The target, a Pseudomonas NTF2 fold immunity protein domain-containing protein (possibly one domain of it): MEKEVSVVEALKGFMSEMRDWETAFRDEQMSLIDADKDTSDCDKKYEPELKRILTKFSVSDERSWARLVDLGCGSPPTYDPERDVISKPVQEGKNYTVVVEQMARLKAVYKFVLKNTENGWLIVRKETKNGDKWKKAAL

The starting binder, a nanobody: QLQLVESGGGLVQAGGSMRLSCAASGTISRYVMGWHRQAPGKQRELVAKIYGDKTEYDDSVKGRFTISRDNTKNTVYLQMNSLKVEDTAVYYCAAGPSWNYDLEYWGQGTQVTVSS

This is the structural model for those sequences.
């Protein structure tokens, strides 16, 4: 019970900070794309905050951090803890699994695996449901 | 907002071929374009995506399906060869601004039915 509450609160924190970052960045980026202008200066402006969020909430991993390669974002935002359906955590060994249903866009289904560390709960990986399979995805 | 309209779906026998087209209402050169499909009772799955010369395919279609694009016509294609009954689905064209991110715009879909 105590760990289940804190793991969900950590995941919601990640979702909320990503929502705020993604909303601000997408607004500026889209105005440039719609004007057929270069986005590189905009991308450089927003990259440090994305890296801060990923460092705060997750374990560094090439697949998990792949969003840093091209700074993927969308509208409505990927995550929204006030919009999305978040499952009860399931303990699998020392890790906890939380499923999130995105209640917008393509209604993606994500599975987050978190572990408790000295730095708090950290996301170890994200997977997205693709047909009948779970596939590793960028955060 | 980018509008996407799929065409080319229909009924085809297993082993056959079919080409899907996706017409976009605006310039697609800066978008990652892709195809998703959704079979009855299943979650939507990525089939293929393309940005410039870069492509990615789901393992179940690799070697059989080819995604391509014509930026001058703002059109994306999916050539489907050696079709199997399990390829039966509604196929959706999709677009987004990033390779490492879920696609955000999508069409209404076109039905592909593969009969044995």

The nanobody's CDR3 loop lay against target Gly72, Cys73 and Gly74, with the target's charged Arg26, Arg67 and Asp70 nearby. CDR1 reached target Ile33, Asp36 and Lys37, while the framework met target Leu106 and the region around Asn130. Numbering is sequential along each chain and follows no antibody scheme. All structures and effects on binding were computed, not measured.

## Design 1: D102M

Binder Asp102, hydrogen-bonded to target Tyr110, became methionine. The design was predicted to bind more weakly than the start. It had no reliable pose, but methionine is probably a poor stand-in for a hydrogen-bonding carboxylate.

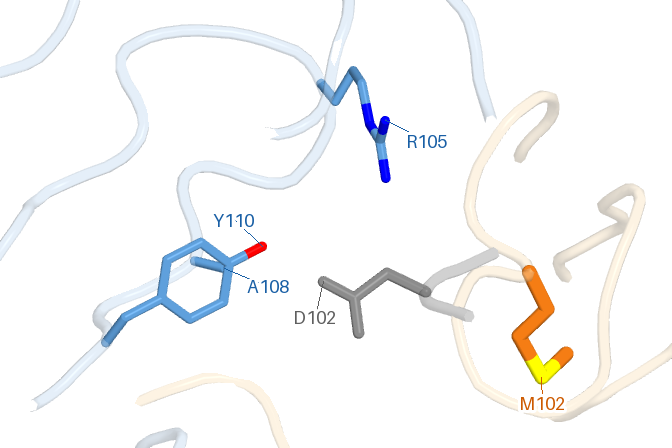
D102M overlaid on the earlier pose, with the old side chain gray, the new one orange, and target Arg105, Ala108 and Tyr110 blue. The close-ups each come from a single predicted structure, whose polar contacts are dashed; a bond that most other predictions lack is treated as absent in the text.

## Design 2: E104L

Leucine replaced binder Glu104, which formed a salt bridge with target Arg26, touched Gly74 and hydrogen-bonded to the Ser75 backbone. Predicted binding was weaker than for the start. The pose was uncertain, though leucine could supply neither polar interaction.

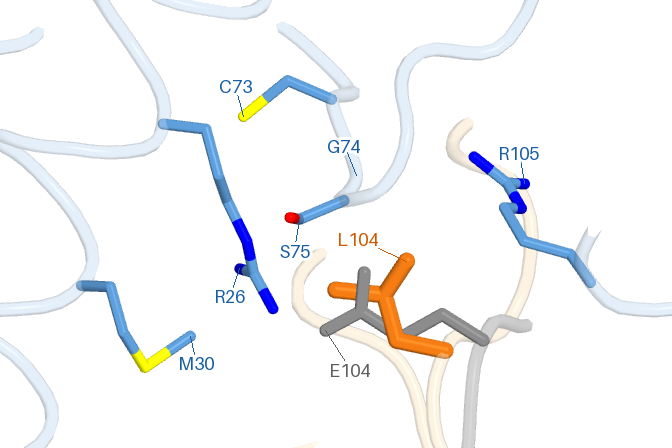
E104L overlaid on the earlier pose, near target Arg26, Gly74 and Ser75.

## Design 3: D102G

Binder Asp102, the partner of target Tyr110, became glycine. This too was predicted to bind more weakly than the start, with no dependable pose. Since both a long side chain and none at all fell short, the carboxylate itself probably mattered.

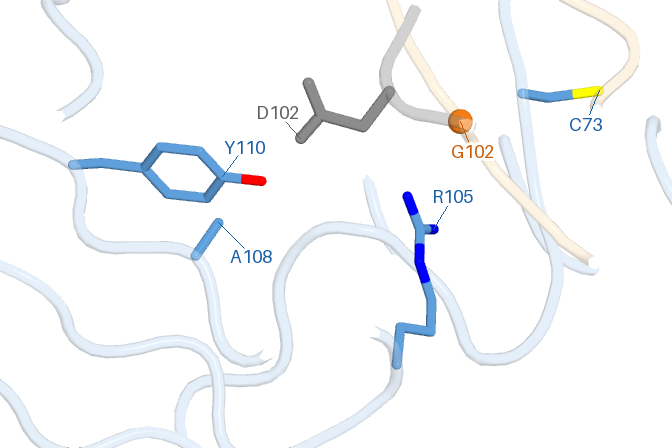
D102G overlaid on the earlier pose, near target Arg105 and Tyr110.

## Design 4: S98V

Valine replaced binder Ser98, which hydrogen-bonded to target Asp70 and rested against Gly72. The prediction was weaker binding than the start. No pose could be trusted, but a branched side chain may have crowded this spot.

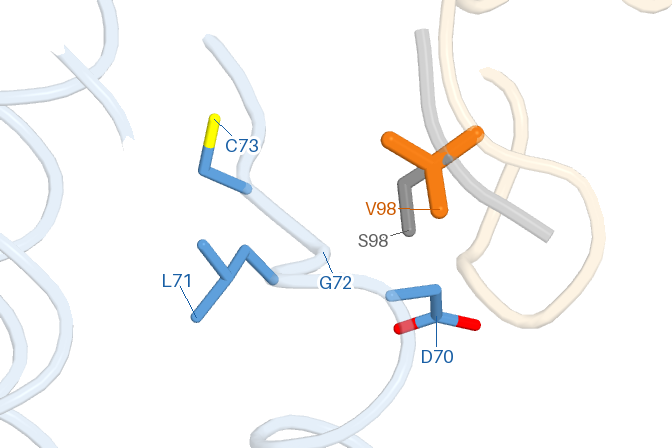
S98V beside target Asp70 and Gly72.

## Design 5: Y101R

Binder Tyr101 hydrogen-bonded to target Glu22 and Thr78 and lay against Arg67, Gly72 and Cys73. With arginine there, the nanobody was predicted to bind far more weakly than the start. Its placement was uncertain; repulsion from target Arg67 is one possible cause.

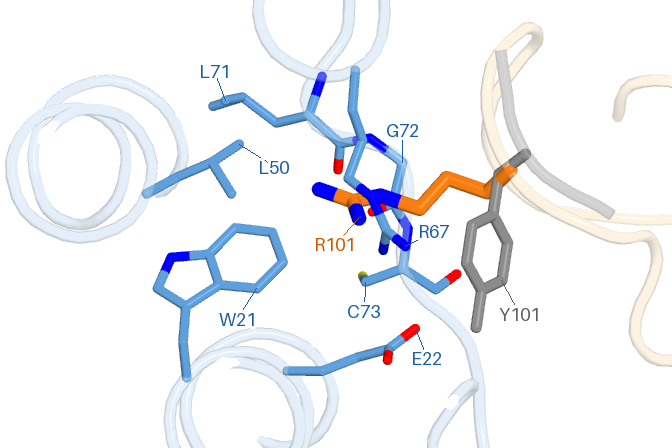
Y101R overlaid on the earlier pose, near target Glu22, Arg67 and Cys73.

## Design 6: Y101I

The same Tyr101, with its bonds to target Glu22 and Thr78, became isoleucine. This design was predicted to bind more tightly and became the running best. Ile101 gave up those bonds but still touched target Arg67 and Cys73. Binder Arg44 and Asp102 gained hydrogen bonds to target Leu106 and Arg105, respectively, while binder Arg30 lost its bond to target Lys37. A compact hydrophobic group may have let the loop settle better.

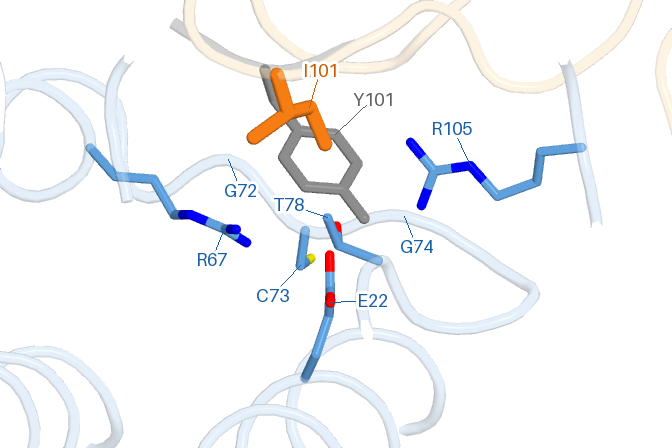
Y101I among target Glu22, Arg67, Cys73 and Thr78.

## Design 7: P97L

Leucine replaced binder Pro97, which touched target Cys73. Predicted binding tightened, and the substitution joined Y101I in the running best. Leu97 reached target Ile33, and binder Arg30 regained its bond to the backbone of target Lys37. Both the hydrophobic contact and release from proline's rigidity could have helped.

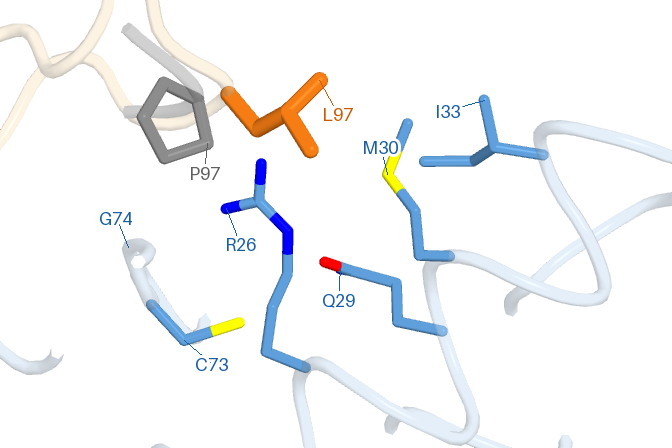
P97L near target Arg26, Ile33 and Cys73.

## Design 8: R30L

In CDR1, Arg30 paired with target Asp36, bonded to Lys37 and touched Ile33. Substituting leucine left predicted binding about the same, so the running best stood. Leu30 only grazed target Ile33, and binder Leu97 lost contact with that residue. The salt bridge apparently contributed little, as is common where water competes for charges.

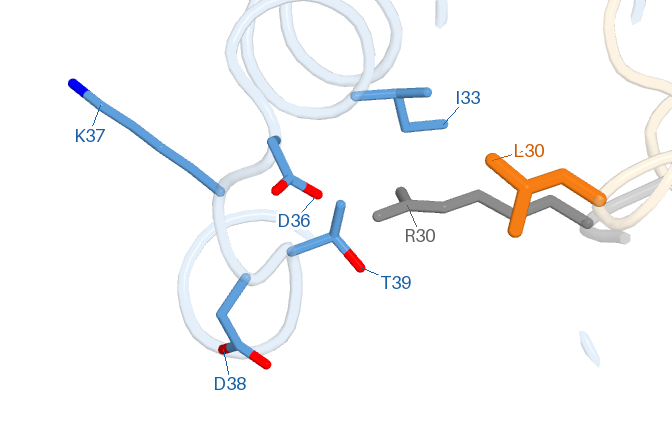
R30L near target Ile33, Asp36 and Lys37.

## Design 9: D58H

Histidine replaced Asp58 in CDR2, by now in only faint contact with target Asn130. The design was predicted to bind about as tightly as the running best and was not kept. His58 was similarly peripheral, which probably explains the tolerance.

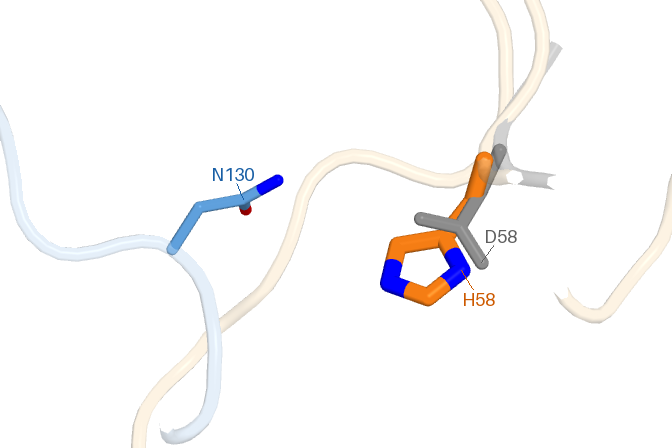
D58H beside target Asn130.

## Design 10: S98R

Binder Ser98, still bonded to target Asp70 and touching Gly72, became arginine. Predicted binding was far weaker than for the running best. Arg98 formed a salt bridge with target Asp43 and contacted Asp70, Leu71 and Gly72, but binder Asn100 lost its hydrogen bond to the backbone of target Ala66. Accommodating the bulk may have strained the loop.

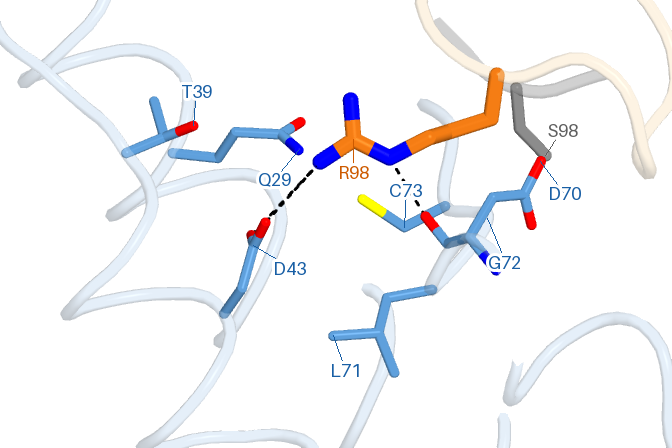
S98R among target Asp43, Asp70, Leu71 and Gly72.

## Design 11: E104Y

Tyrosine replaced binder Glu104, the partner of target Arg26, Gly74 and Ser75. This design was predicted to bind far more weakly than the running best. Tyr104 made only a backbone hydrogen bond to target Arg105, and binder Arg44, Asn100 and Asp102 lost hydrogen bonds. The ring probably disturbed the wider interface.

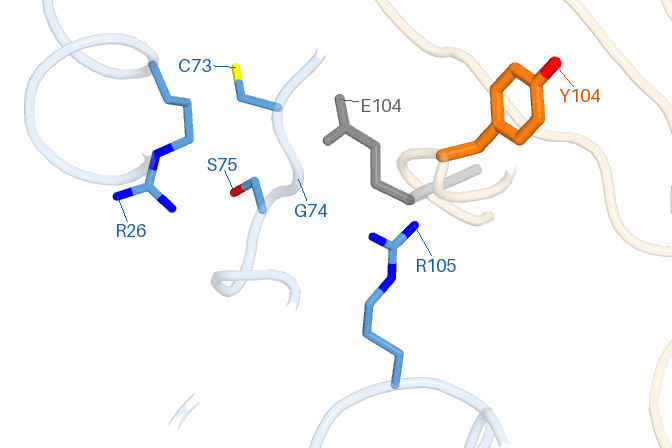
E104Y near target Arg26, Ser75 and Arg105.

## Design 12: D102F

Binder Asp102, bonded to target Tyr110 and through its own backbone to target Arg105, became phenylalanine. Far weaker binding than the running best was predicted. Phe102 found no stable contact, and binder Ile101 and Glu104 lost interactions with target Cys73 and Ser75, respectively. This again suggested a need for aspartate's small polar side chain.

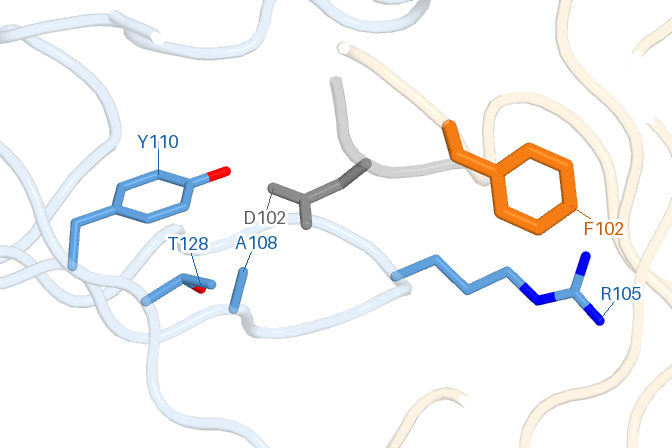
D102F near target Arg105 and Tyr110.

## Design 13: S98G

Glycine replaced binder Ser98, removing the hydroxyl that bonded to target Asp70. The design was predicted to bind more tightly and became the running best. Gly98 hardly met the target, but binder Leu97 gained a backbone-to-backbone hydrogen bond with target Cys73, and binder Asn100 bonded to target Arg63. Together with the valine and arginine results, this suggested that room or flexibility mattered more here than side-chain contacts.

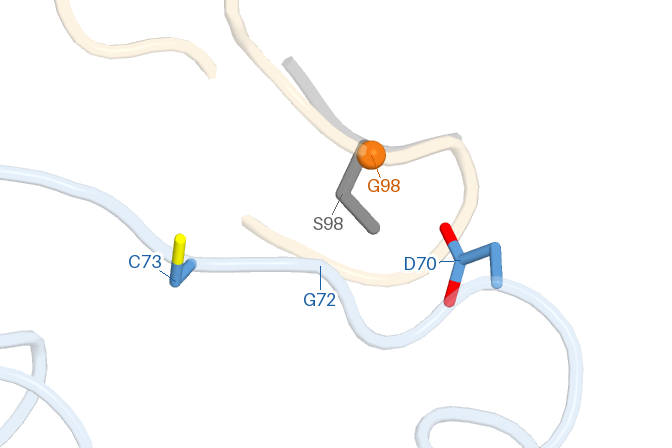
S98G beside target Asp70, Gly72 and Cys73.

## Design 14: I101Y

Binder Ile101, nestled against target Arg67, Gly72 and Cys73, was returned to tyrosine. Predicted binding weakened, so isoleucine stayed. Tyr101 hydrogen-bonded to target Glu22, Gly74, Thr78 and Arg105, while binder Leu97 lost contact with target Arg26. The richer contacts did not explain the result; fitting the ring or stripping water from its hydroxyl may have been costly.

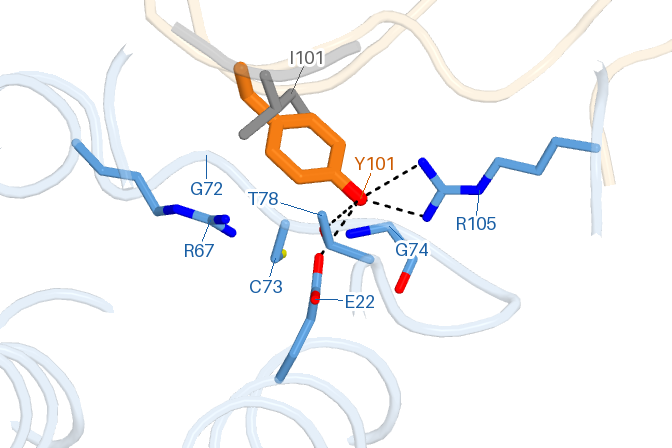
I101Y among target Glu22, Arg67, Thr78 and Arg105.

## Design 15: E104Q

Glutamine replaced binder Glu104, then salt-bridged to target Arg26 and touching Gly74 and Arg105. Predicted binding was essentially unchanged, and glutamate was retained. Gln104 lost the salt bridge but bonded to the backbone of target Ser75, while the backbones of binder Trp106 and Gly107 bonded to target Arg105. A polar group of this shape seemed sufficient without the charge.

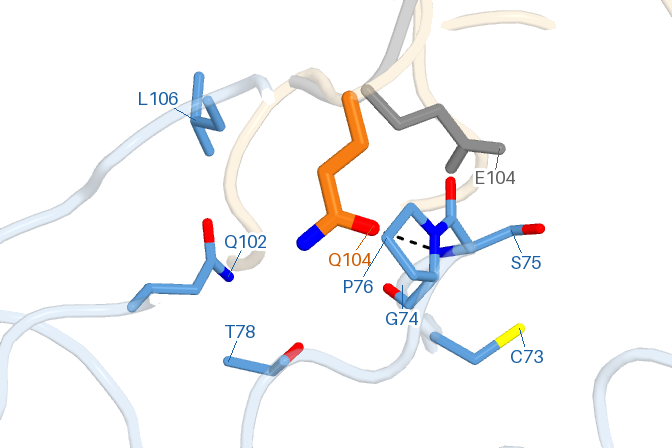
E104Q beside target Gly74 and Ser75.

## Design 16: Y31F

Tyr31 in CDR1, which only brushed target Met30, became phenylalanine. The design was predicted to bind much like the running best and was set aside. Phe31 had no lasting target contact, so the hydroxyl appeared dispensable.

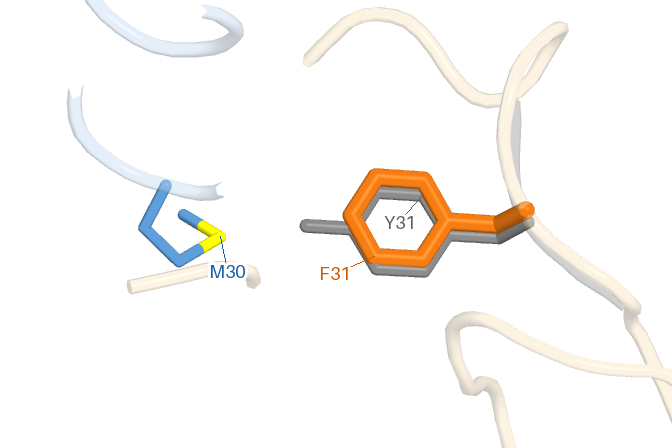
Y31F near target Met30.

## Design 17: L97Y

Tyrosine replaced binder Leu97, which touched target Arg26 and Ile33 and shared a backbone bond with Cys73. Predicted binding stayed about level, and leucine remained. Tyr97 leaned on target Gln29 and Cys73, while binder Tyr105 lost its bond to target Arg26. The backbone bond survived, perhaps explaining why either side chain served.

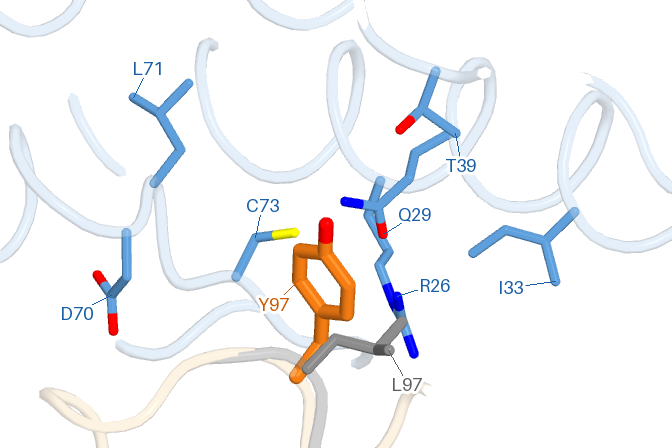
L97Y near target Arg26, Gln29, Ile33 and Cys73.

## Design 18: G98P

Binder Gly98, in light contact with target Asp70 and Gly72, became proline. The nanobody was predicted to bind far more weakly than the running best. No reliable pose emerged, but proline's ring probably prevented the backbone shape that glycine allowed.

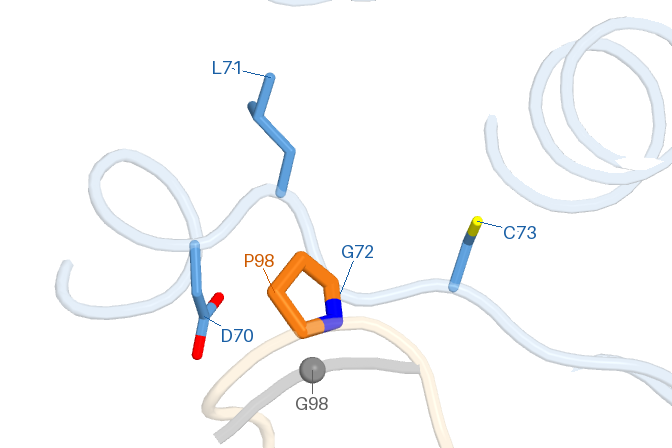
G98P beside target Asp70 and Gly72.

## What the predictions favored

Design 13, carrying P97L/S98G/Y101I, was the best overall and was predicted to bind far more tightly than the start.

Its sequence: QLQLVESGGGLVQAGGSMRLSCAASGTISRYVMGWHRQAPGKQRELVAKIYGDKTEYDDSVKGRFTISRDNTKNTVYLQMNSLKVEDTAVYYCAAGLGWNIDLEYWGQGTQVTVSS

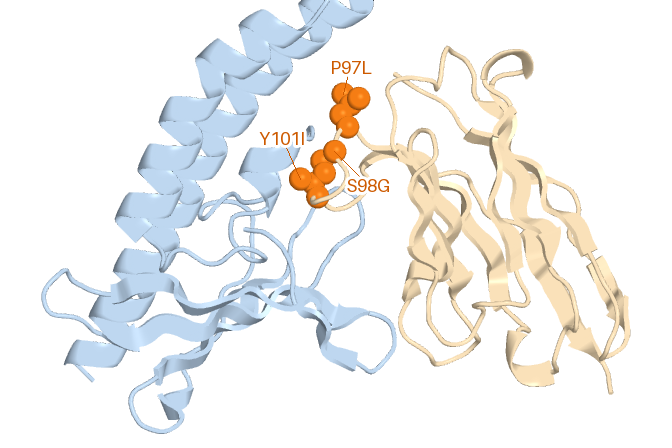
The final complex, with the target pale blue, the binder pale orange and the side chains that differ from the start as orange spheres.

CDR3 carried most of the modelled interface. There the predictions favored leucine or tyrosine at 97, glycine at 98, and compact, hydrophobic isoleucine at 101 against target Arg67, Gly72 and Cys73. They also favored aspartate at binder position 102, facing target Tyr110, and glutamate or glutamine at 104, beside target Gly74. Binder Trp99, Asn100, Tyr105, Trp106 and framework residues 43 to 46 made contacts too, but were never varied. Binder positions 30, 31 and 58 tolerated the substitutions tried.

In the binder, the predictions argued against proline at 97, bulk or rigidity at 98, arginine or tyrosine at 101, glycine or hydrophobic groups at 102, and leucine or tyrosine at 104. Overall, they favored a loop able to lie close along target residues 70 to 74 while keeping its polar groups at 102 and 104, even where a larger side chain offered more contacts.